# Mutating a nanobody against a bacterial monooxygenase

The nanobody in this design run covers a mostly helical patch of a bacterial antibiotic biosynthesis monooxygenase. One stretch of the patch displays leucine and proline among polar and charged side chains, and a second adds a phenylalanine and an arginine.

Target: MLAVLFEVTVATPHRQRYLDLAALLRPQLDTIPGFISIKRFQSLTDSNRVLSLSWWENEHAISQWRQFEAHRMAQSEGKAQLFDGYRIHICEVVRQHEFQRSTRSEPAS

Starting nanobody: EVQLVESGGGQVETGGSLRLSCQASGSTFSKYVMAWFRQRPGKEREFVATIGPKGGTATYGSSVKGRFTISRDNAKSTVYLQMNSLKPEDTAVYYCYALSLSSPSWGQGTQVTVSS

The predicted pose of the binder on its target:
Amino acid sequence: MLAVLFEVTVATPHRQRYLDLAALLRPQLDTIPGFISIKRFQSLTDSNRVLSLSWWENEHAISQWRQFEAHRMAQSEGKAQLFDGYRIHICEVVRQHEFQRSTRSEPAS
Amino acid sequence: EVQLVESGGGQVETGGSLRLSCQASGSTFSKYVMAWFRQRPGKEREFVATIGPKGGTATYGSSVKGRFTISRDNAKSTVYLQMNSLKPEDTAVYYCYALSLSSPSWGQGTQVTVSS
């Protein structure tokens, strides 16, 4: 099982375009054998920084997605106009531990 | 290329429902991620909902989540948007959208007007 850590710096004027592109492409991920899940996180200390965390069975699945994503980015003038910077790590899971509480007072939202 | 024609727009009272349809022709429909966008008066076009080629994953804009449902019927080459609990701020032109590797395709749009 592999994790992809995609950190992007997206200035405020371009943020909605990034989120719209991500939302538009999200259902295509279900067509990639070996895709498990994806979530995005906003940095608490830098409003221009977003982490995209995705989980994959193998590198072949990751490669298929990156090829498709590269085609879409080229068509949208995306990375040259959208990001101020990015960094990607592809990581193997060395160890895993989990806890989930089954019941708690529900948060607002 | 795929051609898209929206229908089902019209006027409805606040709290009402409408179902939009988008008929596709030309290319193989089942290969496309399908989406709905809308353009409210004086605003830029905004994301409403998407659905994967086989109807697996659907995603929604925050302003419509829980109220709108996207679905598709690949045998009929049609994508739907069920809009429930409509509000005046949902008044917009709604566009069907097909995502492809070569270029995206847009429909002509259908007007939805929600009266108070």

Residues are numbered sequentially along each chain, not by an antibody scheme. All structures and binding effects here are computed estimates, and none is measured.

At the start, the binder's framework residues Phe37 and Phe47 rest on target Leu24 and Ala23. CDR1 and CDR2 lie over target Pro27 and its neighbors, while CDR3 reaches target Leu24, Phe68, Arg72 and Gln75. Each variant mutates the template, meaning the best nanobody so far, and is compared with it.

## L101R

Could L101R strengthen binding? Prediction: No, binding likely stays level.

In CDR3, Leu101 packs against target Phe68, and its backbone hydrogen-bonds to target Gln75. Arginine keeps no steady contact, which suggests that the original ones contribute little. The template is unchanged.

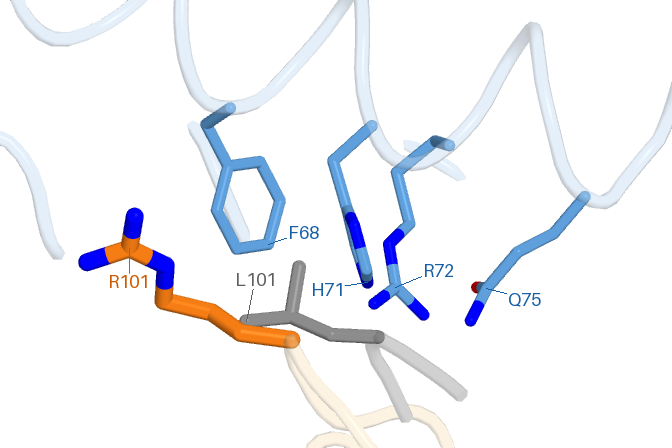
L101R near target Phe68, Arg72 and Gln75, with the old side chain gray, the new one orange and target residues blue. Throughout, dashed lines are the polar contacts of just the one model drawn; the discussion ignores those that don't recur across predictions.

## I51M, P53Y and L101Q

Good or bad for binding: I51M, P53Y and L101Q? Prediction: Bad.

In CDR2, Ile51 grazes target Pro27 and Pro53 rests on target Thr31, while CDR3's Leu101 meets target Phe68. The variant cannot be placed confidently and is dropped. Since position 101 accepts arginine, the CDR2 mutations are the likelier cause.

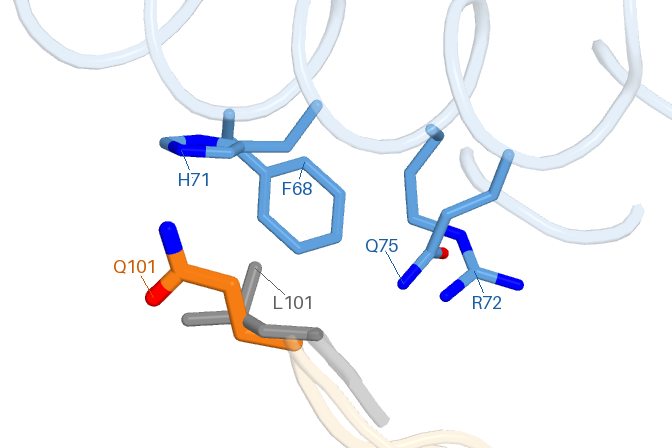
L101Q overlaid on the template's pose, near target Phe68, Arg72 and Gln75.

## V33T

Is V33T tolerated without loss of affinity? Prediction: Yes, and affinity even improves.

Val33 in CDR1 packs against target Pro27 and Gln28. Threonine has nearly the same shape and keeps the Pro27 contact, but its hydroxyl can hydrogen-bond to Gln28. That new bond probably explains the gain, perhaps helped by binder Leu99 now touching target Leu25. V33T joins the template.

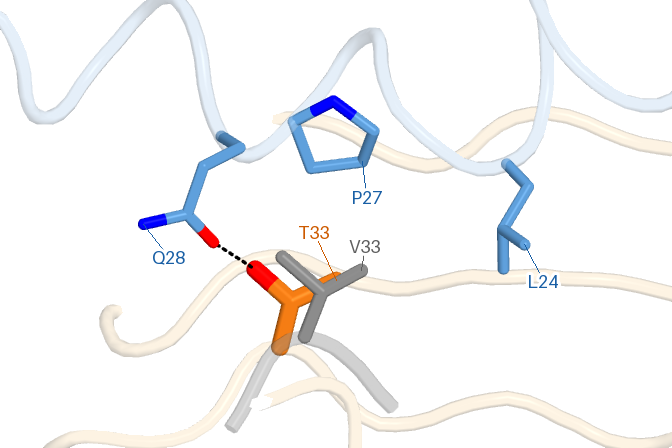
V33T beside target Leu24, Pro27 and Gln28.

## T57E

Could T57E boost affinity? Prediction: No, it likely reduces binding.

Thr57 in CDR2 sits against target Pro27 and hydrogen-bonds to target Asp30. Glutamate plausibly turns that partnership into repulsion between negative charges. No reliable binding pose emerges, and threonine stays.

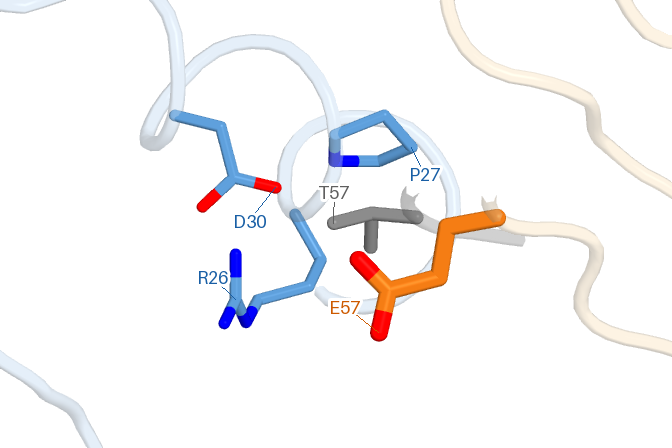
T57E with target Arg26, Pro27 and Asp30.

## L101M

Good or bad for binding: L101M? Prediction: Neither good nor bad.

Leucine and methionine both pack against target Phe68, one hydrophobic side chain standing in for another. The template keeps leucine.

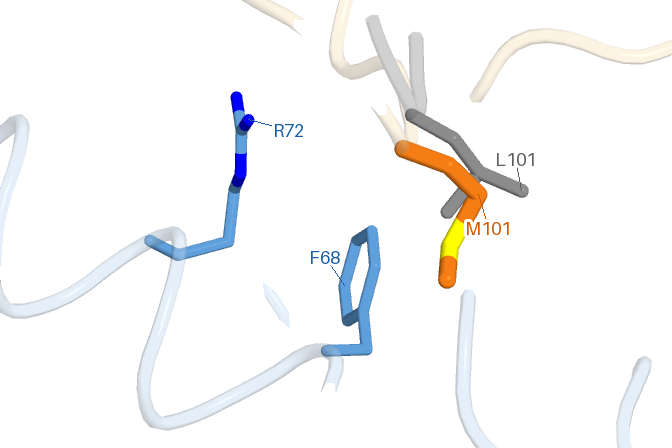
L101M beside target Phe68 and Arg72.

## L101P

Is L101P tolerated? Prediction: Yes, with affinity about unchanged.

Proline trades leucine's packing on target Phe68 for glancing contact with Phe68 and Arg72. Even a backbone-constraining ring seems acceptable at this point in CDR3, but it is not adopted.

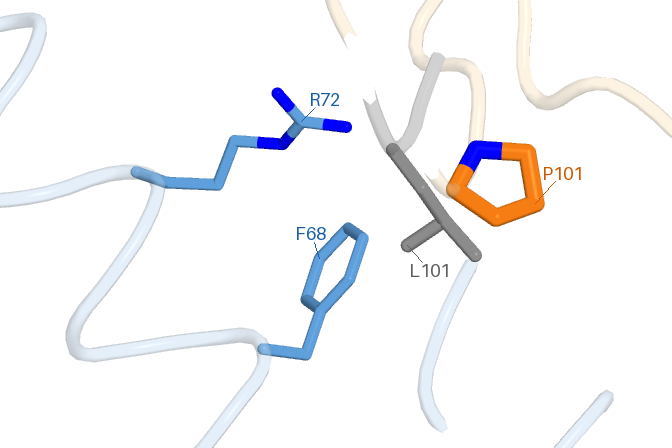
L101P near target Phe68 and Arg72.

## T57D

Could T57D tighten binding? Prediction: No, it likely weakens binding sharply.

Aspartate replaces the threonine that hydrogen-bonds to target Asp30, and the pose becomes uncertain. Shorter than glutamate, it may be less able to swing its charge away from Asp30. The template stands.

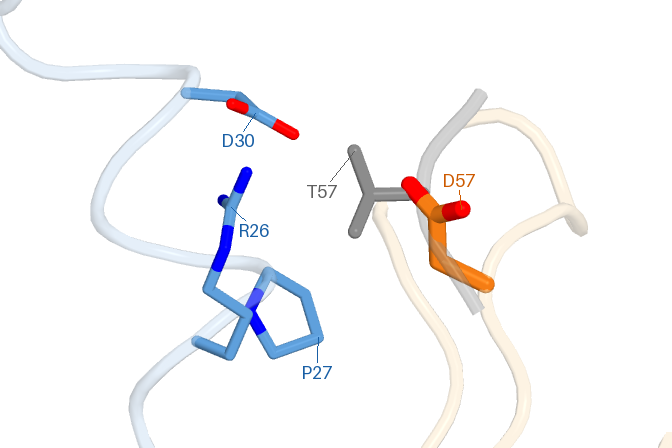
T57D with target Arg26, Pro27 and Asp30.

## T57R and L101M

Good or bad for binding: T57R with L101M? Prediction: Good.

Arg57 replaces threonine's hydrogen bond with a salt bridge to target Asp30. It also packs against target Arg26, despite their like charges. Met101 keeps leucine's contact with target Phe68 and adds target Gln28 and Ile32.

Because L101M alone is neutral, arginine probably drives the gain, though the two may cooperate. Both enter the template.

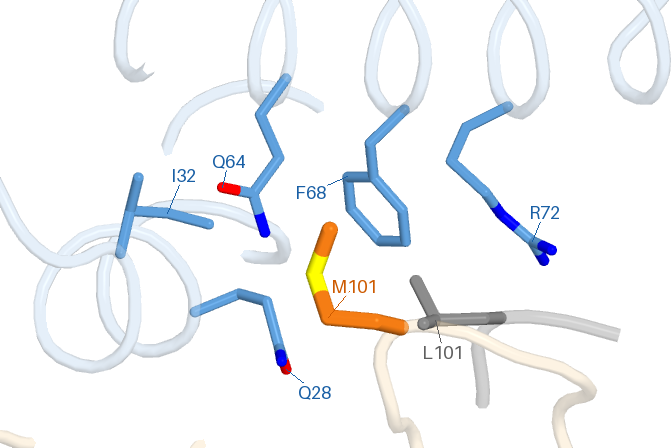
L101M among target Gln28, Ile32, Gln64, Phe68 and Arg72.

## G52N, T59F and L99T

Are G52N, T59F and L99T tolerated together? Prediction: No, much affinity is lost.

In the template, Gly52 skims target Pro27, Thr59 hydrogen-bonds to the backbone of target Ala23 and touches Arg26, and Leu99 packs against target Phe68 and Arg72. The mutations add bulk, remove a hydroxyl and shrink a hydrophobic side chain, respectively. Any could explain the lack of a convincing pose, and none is kept.

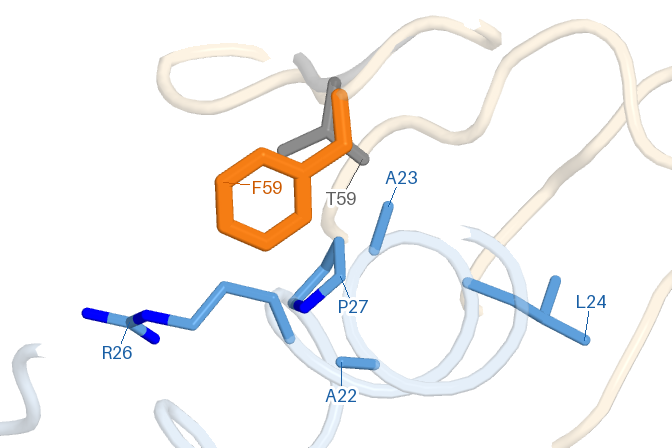
T59F overlaid on the template's pose, near target Ala23, Leu24, Arg26 and Pro27.

## G52Q

Could G52Q improve affinity? Prediction: No, it likely reduces binding greatly.

Gly52 in CDR2 brushes target Pro27, whereas the glutamine variant has no dependable pose. There may be no room for a side chain, or the loop may need glycine's flexibility. Either would also fit the variant carrying G52N. Glycine remains.

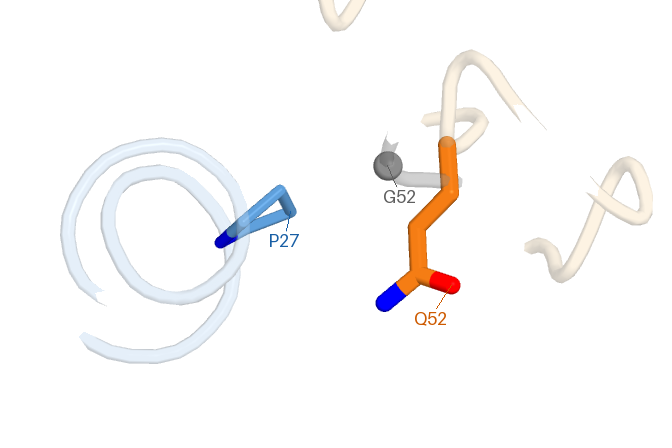
G52Q beside target Pro27.

## T50L and R57E

Good or bad for binding: T50L with R57E? Prediction: Very bad.

Thr50 in CDR2 nestles against target Leu24 and Pro27, where leucine may be too large. Glu57 reverses the charge that pairs with target Asp30, and glutamate here is already unfavorable alone. The variant cannot be positioned reliably and is discarded.

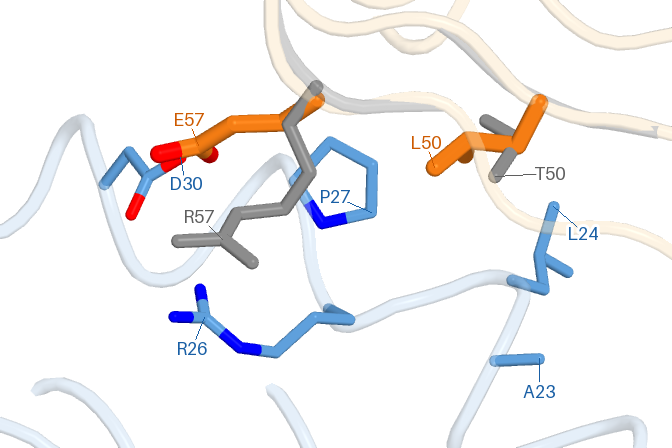
T50L and R57E overlaid on the template's pose, near target Leu24, Arg26, Pro27 and Asp30.

## I51F and R57W

Are I51F and R57W tolerated? Prediction: No, affinity drops.

Neither aromatic ring contacts the target steadily, so Ile51's light touch on target Pro27 and Arg57's salt bridge both vanish. Binder Phe47 and Thr50 lose some packing, Pro53 moves from target Thr31 to Pro27, and Leu99 gains contact with target Gln28. The missing salt bridge is a plausible cause, and the template stands.

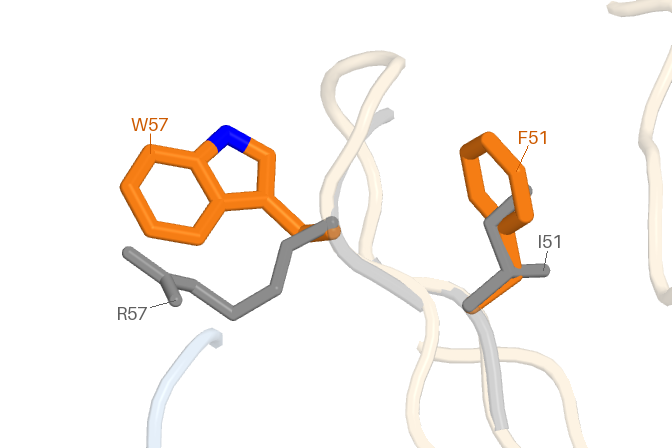
R57W and I51F, with the old binder overlaid on the new pose and no target residue near enough to draw.

## T33N, L99N and S100Q

Could T33N, L99N and S100Q boost binding? Prediction: No, binding likely falls steeply.

Three amides replace Thr33, which hydrogen-bonds to target Gln28; Leu99, which packs against target Phe68 and Arg72; and Ser100, which grazes Gln28 and Phe68. No trustworthy pose results. Losing threonine's fit or leucine's hydrophobic surface could be responsible, and all three mutations are dropped.

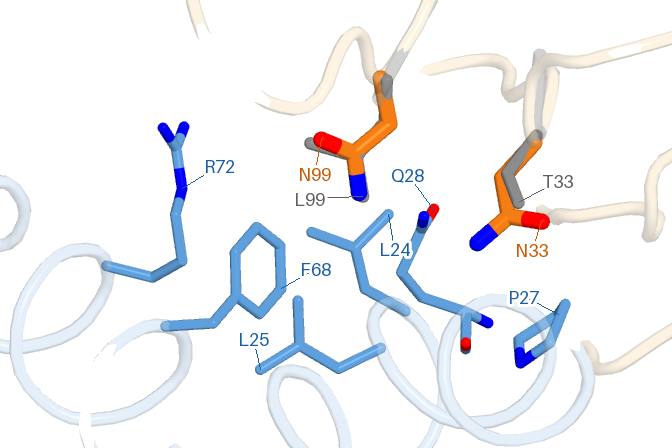
L99N and T33N overlaid on the template's pose, near target Pro27, Gln28, Phe68 and Arg72.

## T33I, R57Y and Y97M

Good or bad for binding: T33I, R57Y and Y97M? Prediction: Very bad.

Ile33 lacks the hydroxyl for target Gln28, and Tyr57 lacks the charge for target Asp30. Met97 replaces a CDR3 tyrosine that lies on target Leu24 and hydrogen-bonds to Arg72. With three polar links removed at once, the pose is uncertain and no single mutation can be blamed. None is retained.

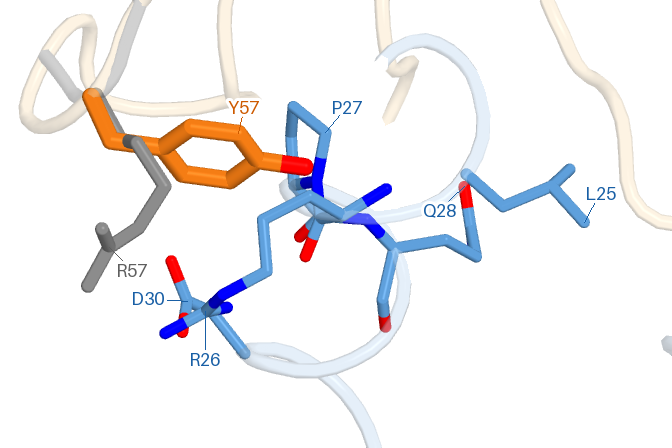
R57Y overlaid on the template's pose, near target Arg26, Pro27 and Asp30.

## G56N

Is G56N tolerated without loss of affinity? Prediction: Yes, and affinity rises.

Neither glycine nor asparagine at this CDR2 position touches the target steadily. Elsewhere, binder Thr50 gains a hydrogen bond to the backbone of target Leu24, while Thr33 loses its packing on target Pro27. The benefit may be indirect, through the loop's shape. G56N joins the template.

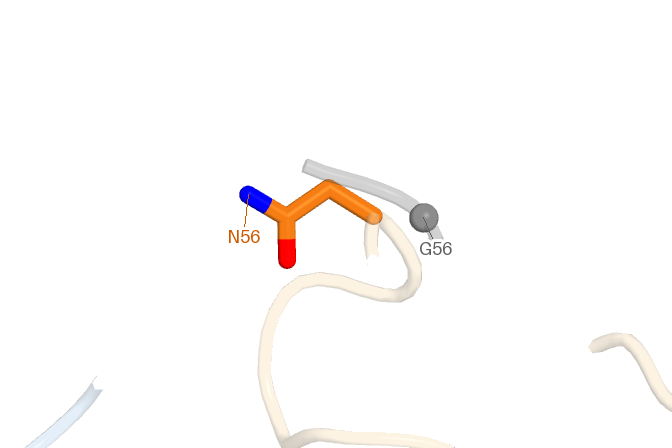
G56N, with no target residue near enough to draw.

## K31I, T50V and A58I

Could K31I, T50V and A58I raise affinity? Prediction: Yes, they likely strengthen binding.

Val50 keeps threonine's shape and its packing on target Leu24, but gives up the backbone hydrogen bond and the Pro27 contact. In CDR1, Ile31 just reaches target Gln28, where lysine had no steady contact. Position 58 makes none before or after.

Binder Thr33 regains target Pro27, and Leu99 packs against target Gln28 and binds it through a backbone hydrogen bond. Phe47 and Pro53 of the binder lose contacts. The interface seems to resettle, with no one mutation clearly responsible, and all three are carried forward.

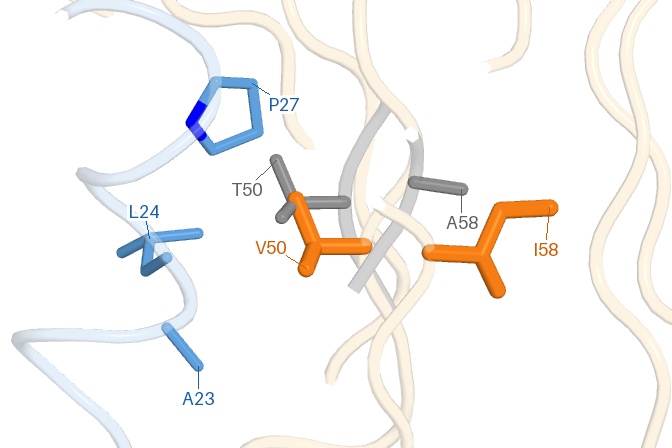
T50V and A58I, with target Ala23, Leu24 and Pro27.

## N56H

Good or bad for binding: N56H? Prediction: Neither good nor bad.

Asn56 now grazes target Asp30, while histidine has no lasting contact. That light touch apparently matters little, and asparagine stays.

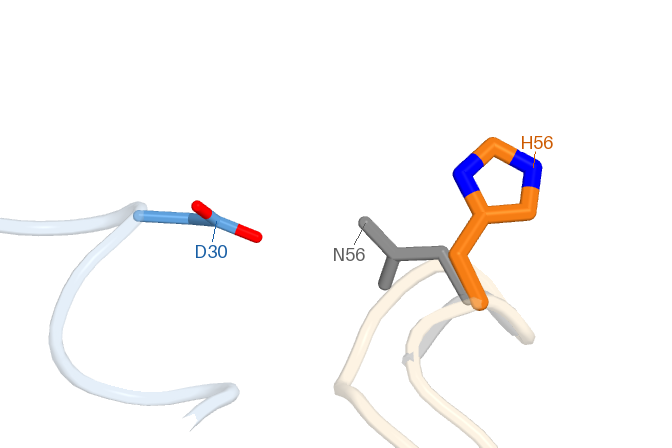
N56H near target Asp30.

## R57M, L99N and P104I

Are R57M, L99N and P104I tolerated? Prediction: No, affinity falls substantially.

Met57 touches target Pro27 and Asp30 but cannot form arginine's salt bridge. Asn99 hydrogen-bonds to target Arg72, abandoning leucine's contacts with target Gln28 and Phe68, and binder Met101 loses its backbone bond to Gln28. Ile104 packs against Arg72 as proline does. Positions 57 and 99 therefore look the likelier causes, and the template stands.

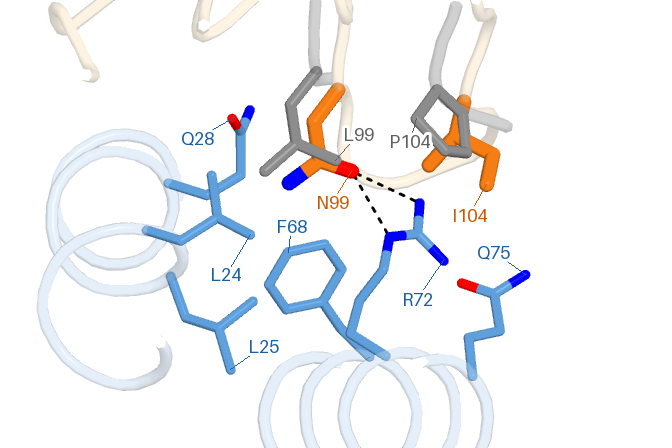
L99N and P104I near target Gln28, Phe68, Arg72 and Gln75.

## The resulting design

The best design carries K31I, V33T, T50V, G56N, T57R, A58I and L101M. It is predicted to bind far better than the starting nanobody, with moderate confidence in the modelled interface.

Final nanobody: EVQLVESGGGQVETGGSLRLSCQASGSTFSIYTMAWFRQRPGKEREFVAVIGPKGNRITYGSSVKGRFTISRDNAKSTVYLQMNSLKPEDTAVYYCYALSMSSPSWGQGTQVTVSS

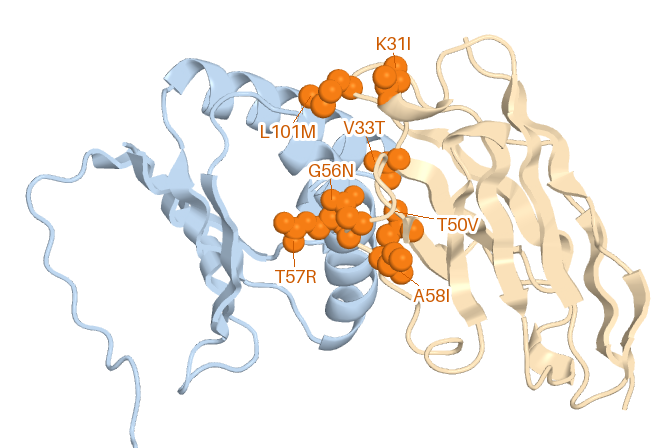
The final complex, with the target pale blue, the binder pale orange and mutated side chains as orange spheres.

## What this target wants from a binder

The predictions favor hydrophobic cover for target Leu24, supplied by binder Phe37, Val50 and Tyr97, with polar partners nearby. Binder position 33 suits threonine, which packs against target Pro27 and hydrogen-bonds to Gln28. Position 57 suits arginine, which forms a salt bridge with target Asp30.

In CDR3, Leu99 and Met101 cover target Phe68 and bind Gln28 through their backbones. Position 101 appears forgiving, whereas every variant with a polar replacement for Leu99 fares much worse, though always alongside other mutations. The models also prefer asparagine to glycine at position 56, with histidine doing about as well.

The clearest things to avoid are negative charge at position 57 and a large side chain in place of Gly52. More tentatively, the predictions favor keeping position 50 as compact as threonine or valine.